# Fitting a helical minibinder to the strands of TraO

A tryptophan, with its broad double ring, sits on one of the β-strands of conjugal transfer protein TraO from Cytophagales. Together with methionine, phenylalanine and isoleucine side chains, it forms part of the site addressed here by a 76-residue minibinder.

The target sequence: MGQIHQPGQRFIEAGTGLLESGQVRKTANAGYWFRVSLGKYGKKEGVYGIGLLMQRKYYQPVEELLAVNQYFLEGTFAPKSFATADRLFYLNPVAGVLIGYEGIHSGKAFSTDSAAVNPNRFLVGFTGGLAGEWNMTSKTAFILFARATYLPSSAIERFHFQYGIGIRFNYFKD

The starting binder: DDDEEELERIKRQEKRVKIIIKFLKILIKILKENPDNNFPVEAFLEIYLAIVEATDEELVEKIEEVEKRKRRRKRR

Backbone model:
């Protein structure tokens, strides 16, 4: 049983939360996300992660509500951890890259007139933000997330914010 | 005393876990009061709460075990 953030220590993390539009003309298009990640603590307080992210967004260009589903593989790096004096809370600036896929979820939440738009797209993007980490035990942590994500190839919305919480389980690979 | 240090460490962990339990319960209550509750997020939070409650139960049991071991060492 060692300290949290030891070099070579690994983790599994799961999280969820809400999405907020970054467009100038904002609508009530709150969405949600889920992420499952695997990660590793590095020698110089760095934290590396790879994850699968699912997002569901709502977009209403005129009167019809569209649901947009996005699926990503995400790679992240937190170059430095800022800890409180008691080392129970860490603040990690995070940066990352995403590749994924975007599609309109056809048929379920839409009228027959919604068939006008269904562009499936490959996505690339960048994310940056902060992760707050509060250690509950030597093996588990409560996580808070705040992220901004830029998707230059998205047809619907290129910029959005993510907010949410997660749980992280730390372990050593044998 | 090593037992006393271990006991205080575990008690502090259990206190943090209880704070997180309270926070999760508040978030779940807020989500249940939303009339358009089509979020799968509530299901995630219910599972998260169950995990953290199980963790708290394990910590309480460990506190009891350390207290019993401490009493045995004093009698010797």

The binder's first helix lies against the target's Trp134, Met136 and Phe142, while its second crosses the strands carrying the target's Tyr32, Phe34 and Ile165. Each mutant is made from and compared with the template, meaning the best design so far. All structures and changes in binding are computed, and none has been checked by experiment.

## 1. What does I20L/V41L do?

The I20L/V41L mutant is predicted to bind more weakly. On the first helix, Leu20 keeps isoleucine's contacts with the target's Trp134 and Phe142 but loses Met136. On the second, position 41 moves from the target's Tyr32 to Thr16. The whole binder shifts, suggesting that shape matters even among hydrophobic side chains, though neither mutation can be blamed alone.

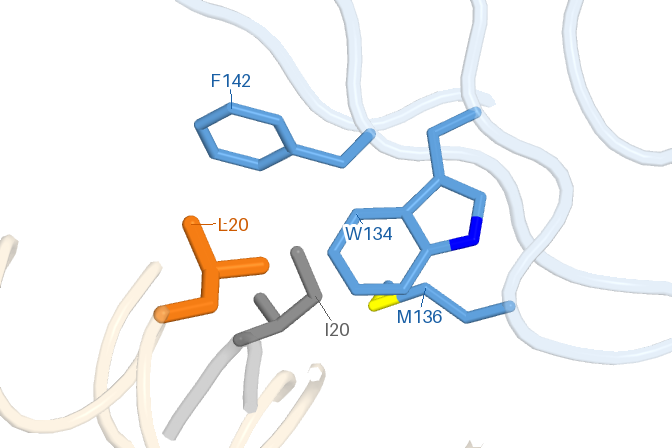
I20L beside the target's Trp134, Met136 and Phe142, with the old side chain in gray, the new one in orange and target residues in blue. These views use one predicted model apiece and draw its polar contacts as dashes; the text counts only contacts that most of the models share.

## 2. How does V52L fare?

V52L is expected to hurt badly. Val52, on the binder's second helix, rests against the target's Met136, and with leucine there the binder has no reliable placement. The longer side chain may not fit the available space.

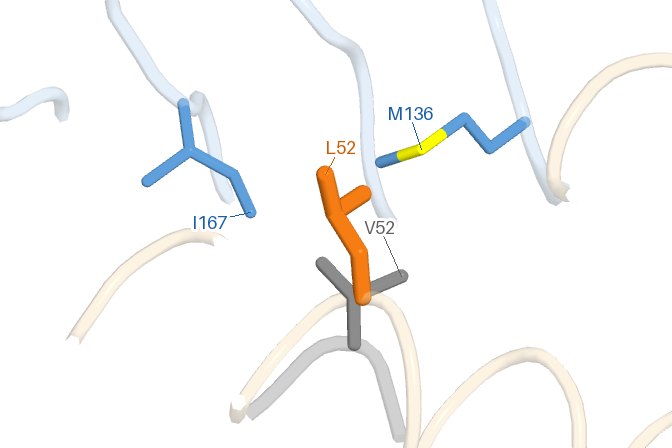
V52L with the target's Met136 and Ile167.

## 3. What comes of L45V?

With L45V, the binder is predicted to bind more weakly. This second-helix position touches the target's Ile165 before and after, but contacts change elsewhere. The binder's Arg16 trades a hydrogen bond to the backbone of target Asn135 for a salt bridge with Asp86, and binder Ile19 leaves the target's Trp134. The shorter side chain may seat the helices differently.

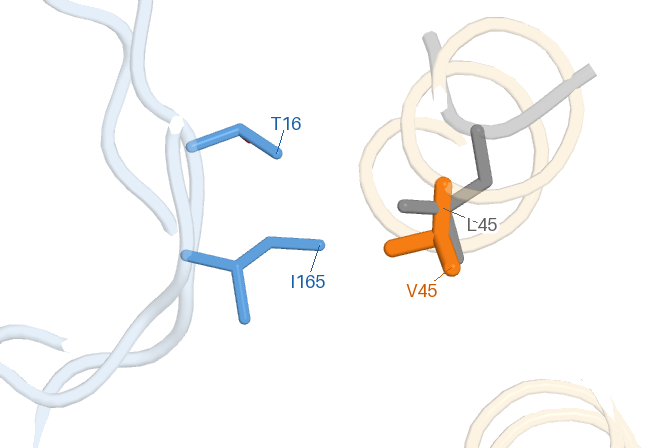
L45V with the target's Thr16 and Ile165.

## 4. What is the effect of R16G/F23H?

R16G/F23H is predicted to bind much more weakly, and no convincing complex emerges. In the template's first helix, Arg16 lies against the target's Leu88 and Trp134 and hydrogen-bonds to the Asn135 backbone, while binder Phe23 meets target Phe142. Glycine removes a side chain and tends to loosen helices, and histidine is more polar than phenylalanine. Either could be responsible.

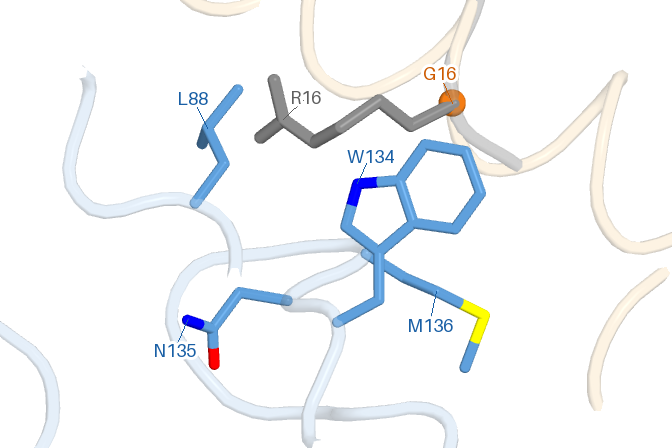
R16G laid onto the template's pose, near the target's Leu88, Trp134, Asn135 and Met136.

## 5. What happens with R16Y/I20G?

R16Y/I20G is expected to hurt a great deal, leaving the binder's position uncertain. Both original residues touch the target's Trp134, and binder Ile20 also reaches target Met136 and Phe142. Glycine probably leaves a hole in this hydrophobic cluster, although its effect cannot be separated from that of replacing the arginine.

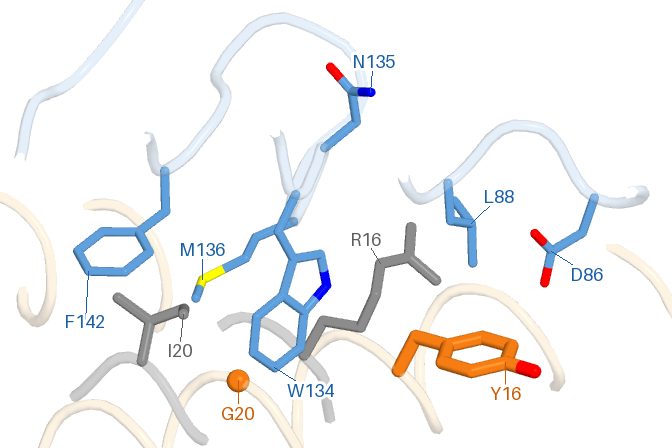
R16Y/I20G among target residues including Leu88, Trp134, Met136 and Phe142.

## 6. How does F44V affect binding?

Binding is predicted to be weaker with F44V. The ring of Phe44, on the second helix, covers the target's Ala14, Gly15, Thr16 and Phe34, whereas valine reaches only Thr16 and Phe34. The binder's Tyr48 also moves its hydrogen bond from the backbone of target Gly166 to that of Ala14. Small target residues seem to leave a hollow that a large ring fills well.

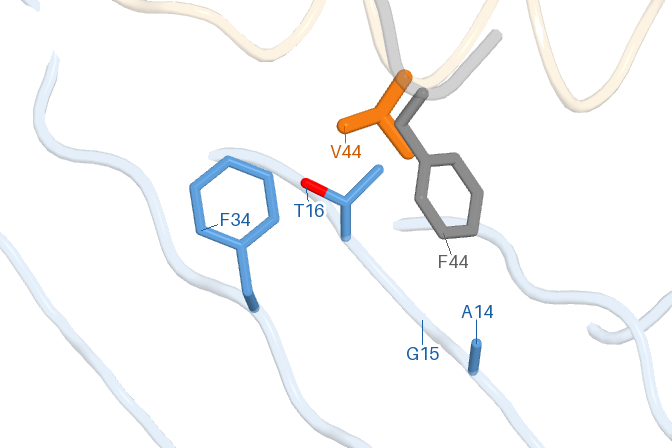
F44V over the target's Ala14, Gly15, Thr16 and Phe34.

## 7. Where does I51V/T55V lead?

The I51V/T55V mutant is predicted to bind far more weakly, with no dependable bound arrangement. In the template's second helix, Ile51 only grazes the target's Ile167 and Phe169, and Thr55 brushes target Thr137. One mutation removes a carbon and the other replaces a hydroxyl with a methyl, but such light contacts do not explain so large a loss.

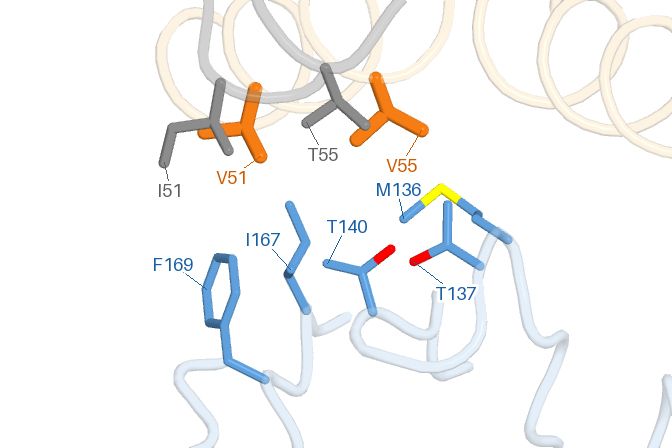
I51V/T55V near target residues including Thr137, Ile167 and Phe169.

## 8. What does Q13H bring?

Q13H is expected to hurt severely. Gln13, on the first helix, sits against the target's Thr137, and the histidine version cannot be placed with confidence. A rigid ring may suit this end of the strand less well than a slender, flexible side chain.

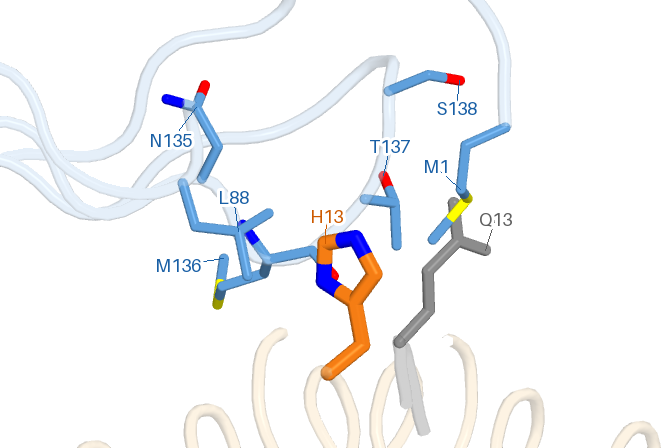
Q13H near target residues including Met136, Thr137 and Ser138.

## 9. How does R9Y/I20V compare?

R9Y/I20V is predicted to bind more tightly and becomes the template. On the first helix, Arg9 has no lasting target contact, while Tyr9 just reaches the target's Ser138. Val20 preserves isoleucine's contacts with target Trp134, Met136 and Phe142, and binder Arg16 now touches Met136 too.

Like isoleucine, valine branches at the β-carbon, which may maintain a fit that leucine and glycine cannot. The gain could still come from either mutation or both.

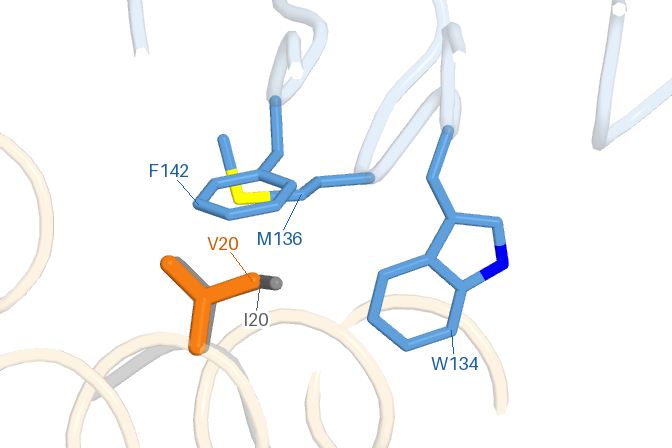
I20V with the target's Trp134, Met136 and Phe142.

## 10. What follows from F39Y/L45V?

Much weaker binding is predicted for F39Y/L45V. On the second helix, position 39 makes no steady target contact with either ring, and Val45 still meets the target's Ile165. Some hydrophobic contacts appear elsewhere, but binder Gln13 loses target Thr137 and binder Ile51 loses target Phe169. L45V is unfavorable alone in the earlier template, so it probably contributes here.

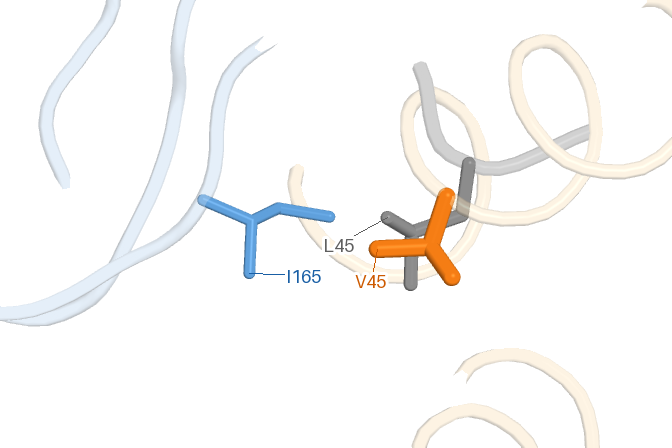
L45V beside the target's Ile165.

## 11. What does Q13E do?

Q13E is expected to help, and it joins R9Y/I20V in the template. Glu13 keeps glutamine's contact with the target's Thr137 and adds a hydrogen bond to the backbone of Ser138, in the adjoining loop. Unlike histidine, glutamate has nearly the shape of glutamine, and its carboxylate is a good acceptor for a backbone NH. That plausibly explains the gain.

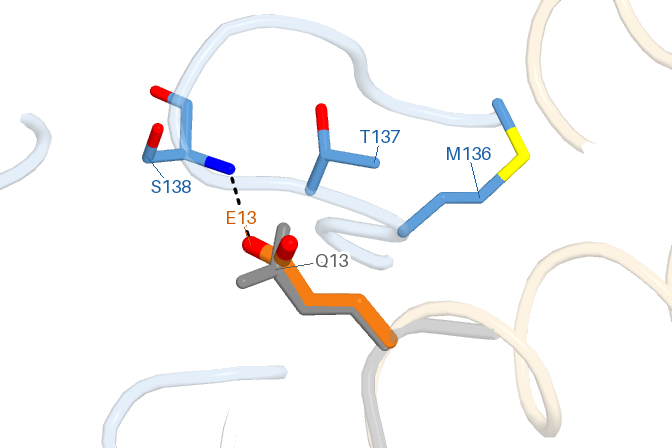
Q13E with the target's Met136, Thr137 and Ser138.

## 12. How does I10L turn out?

The I10L mutant is predicted to bind much more weakly and yields no trustworthy complex. Ile10, on the first helix, has no persistent contact with TraO, so the interface offers no explanation. An effect on the binder's own packing is possible.

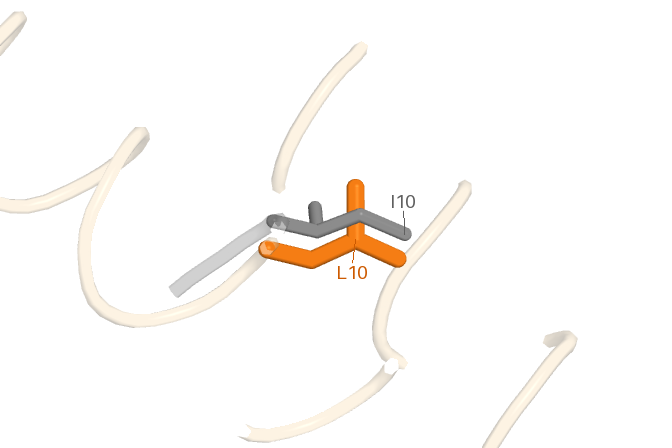
I10L laid onto the template's pose, with no target residue close enough to be drawn.

## 13. What is the effect of F44N?

F44N is expected to hurt. Like valine at this position, asparagine keeps the target's Thr16 and Phe34 but gives up Ala14 and Gly15. The binder's Tyr48 again loses its hydrogen bond to target Gly166. Since a polar and a nonpolar replacement behave alike, the missing ring is the likely cause.

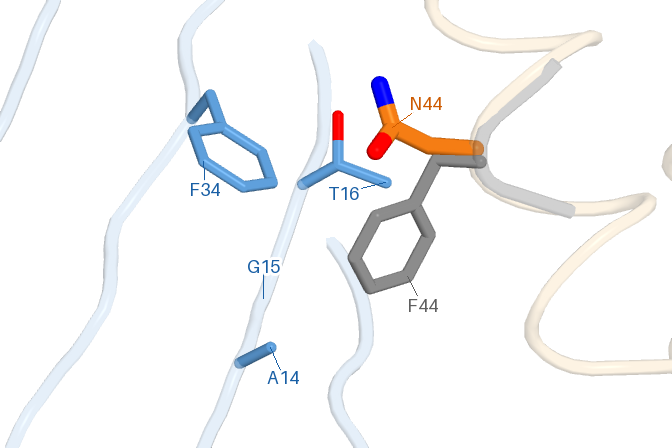
F44N over the target's Ala14, Gly15, Thr16 and Phe34.

## 14. What happens with P40F?

With P40F, the binder is predicted to bind far more weakly. Pro40, near the start of the second helix, nestles against the target's Tyr32 and Phe34, while phenylalanine finds no steady partner. The binder's Ile19 and Val20 also lose target Trp134, despite new contacts elsewhere. Proline's compact ring may both fit the aromatic surface and set how the helix begins.

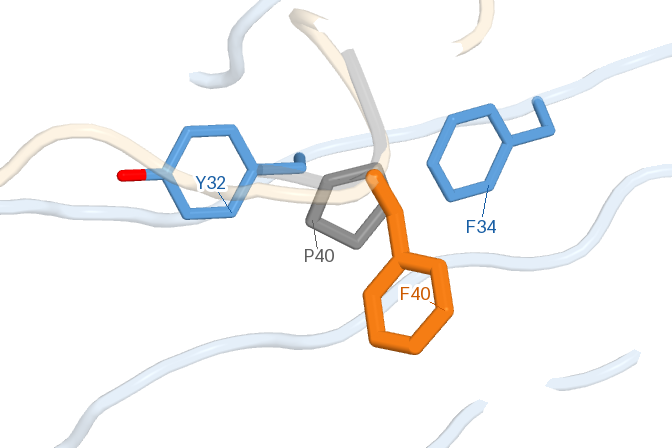
P40F with the target's Tyr32 and Phe34.

## 15. How does D36V/Y48D fare?

D36V/Y48D is expected to hurt greatly. Tyr48, on the second helix, contacts the target's Phe142, Ile165, Gly166 and Ile167 and hydrogen-bonds to the Gly166 backbone. Aspartate retains only Ile167. In the binder's loop, Val36 loses the faint contact that Asp36 makes with target Ala28 and Asn29. A short, charged side chain on a hydrophobic patch is a plausible cause, but the pair does not isolate it.

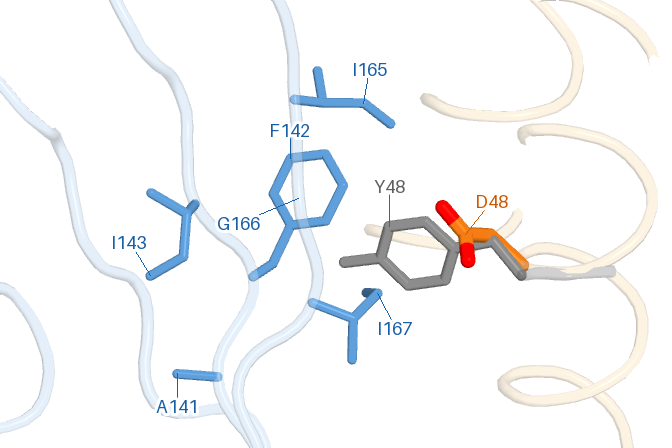
Y48D among target residues including Phe142, Ile165, Gly166 and Ile167.

## 16. What comes of Y48F?

Y48F is predicted to bind more weakly. Without its hydroxyl, the ring cannot hydrogen-bond to the target's Gly166. It stays against target Ile165 and Ile167 but exchanges Phe142 and Gly166 for Ala14, Gly15 and Thr16. Glycine leaves the strand's backbone accessible, and tyrosine appears to use that opening to anchor its ring.

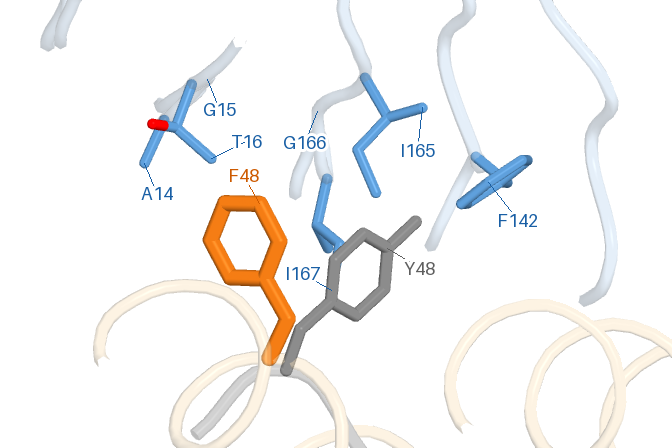
Y48F with target residues including Ala14, Phe142, Ile165, Gly166 and Ile167.

## 17. How does N38D affect binding?

N38D is expected to hurt substantially, leaving no well-defined bound position. Asn38, in the loop between the binder's helices, only skims the target's Leu18, which does not account for the result. The new charge might disturb the loop or be costly beside a nonpolar surface.

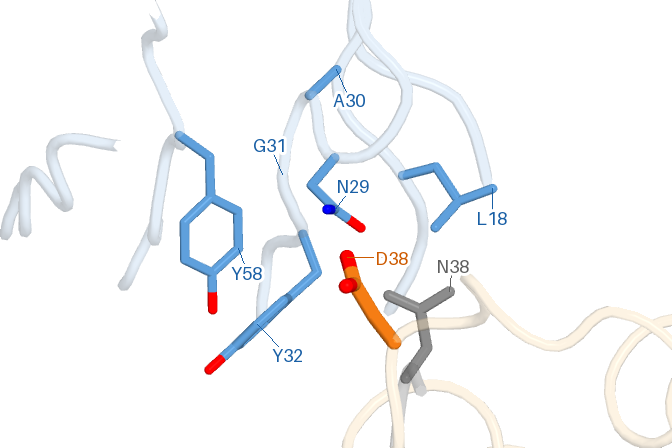
N38D near target residues including Leu18, Asn29, Tyr32 and Tyr58.

## 18. Where does Y48F/R73A lead?

The Y48F/R73A mutant is predicted to bind more weakly than the template. Phe48 again lacks the hydrogen bond to the target's Gly166 and reaches Ala14 and Gly15, which the binder's Phe44 now loses. Position 73, far along the second helix, has no stable target contact as arginine or alanine. The result resembles Y48F alone, pointing to the missing hydroxyl.

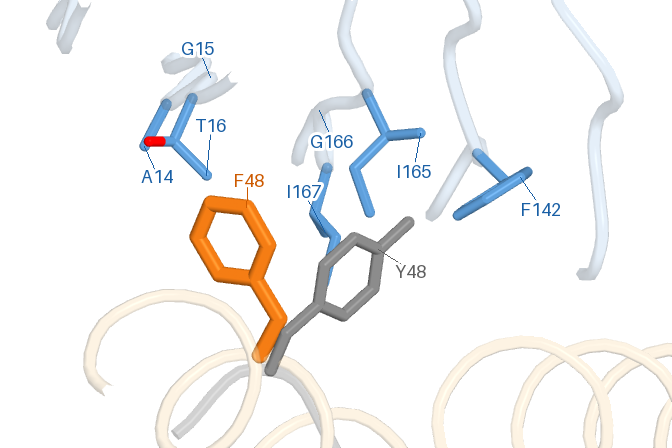
Y48F in the double mutant, with target residues including Ala14, Gly15, Ile165 and Gly166.

## What TraO wants from a binder

The best design overall carries R9Y/Q13E/I20V and is predicted to bind more tightly than the starting binder, with a confidently modelled interface.

Its sequence: DDDEEELEYIKREEKRVKIVIKFLKILIKILKENPDNNFPVEAFLEIYLAIVEATDEELVEKIEEVEKRKRRRKRR

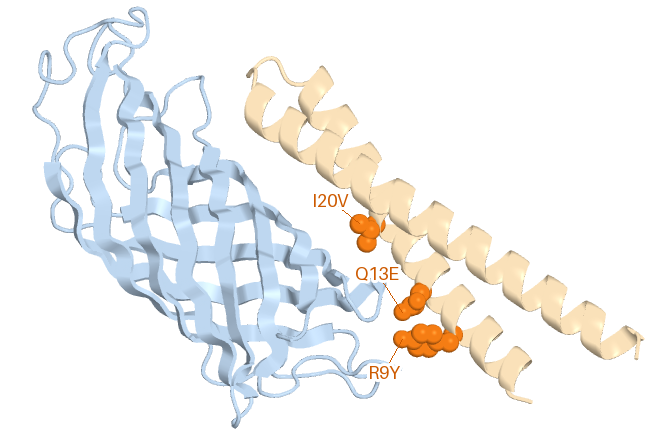
The final complex, with the target in pale blue, the binder in pale orange and the side chains changed by R9Y/Q13E/I20V as orange spheres.

On the first helix, the predictions favor hydrophobic cover for the target's Trp134, Met136 and Phe142. The binder's Val17, Ile19 and Phe23 supply it, along with a β-branched residue at position 20. Polar side chains add hydrogen bonds to the target's backbone: in the final model, binder Arg16 reaches target Asn135 and Met136, and binder Glu13 reaches target Ser138. The binder's Tyr9 rests against the target's Met1, though its separate contribution is unknown.

On the second helix, they favor proline at 40 against the target's Tyr32 and Phe34, a large ring at 44 over target Ala14 and Gly15, leucine at 45 beside target Ile165, and a compact valine at 52 on target Met136. Position 48 does best as tyrosine, whose ring covers hydrophobic residues while its hydroxyl bonds to the backbone of target Gly166.

The predictions argue against shrinking binder positions 44 and 45, enlarging 40 and 52, putting histidine at 13 or removing the hydroxyl at 48. Glycine in the first helix and a charge at 48 also look risky, although both appear only in double mutants. Even conservative changes at binder Ile10 and Asn38 are expected to hurt badly, so a residue with little target contact is not necessarily free to change.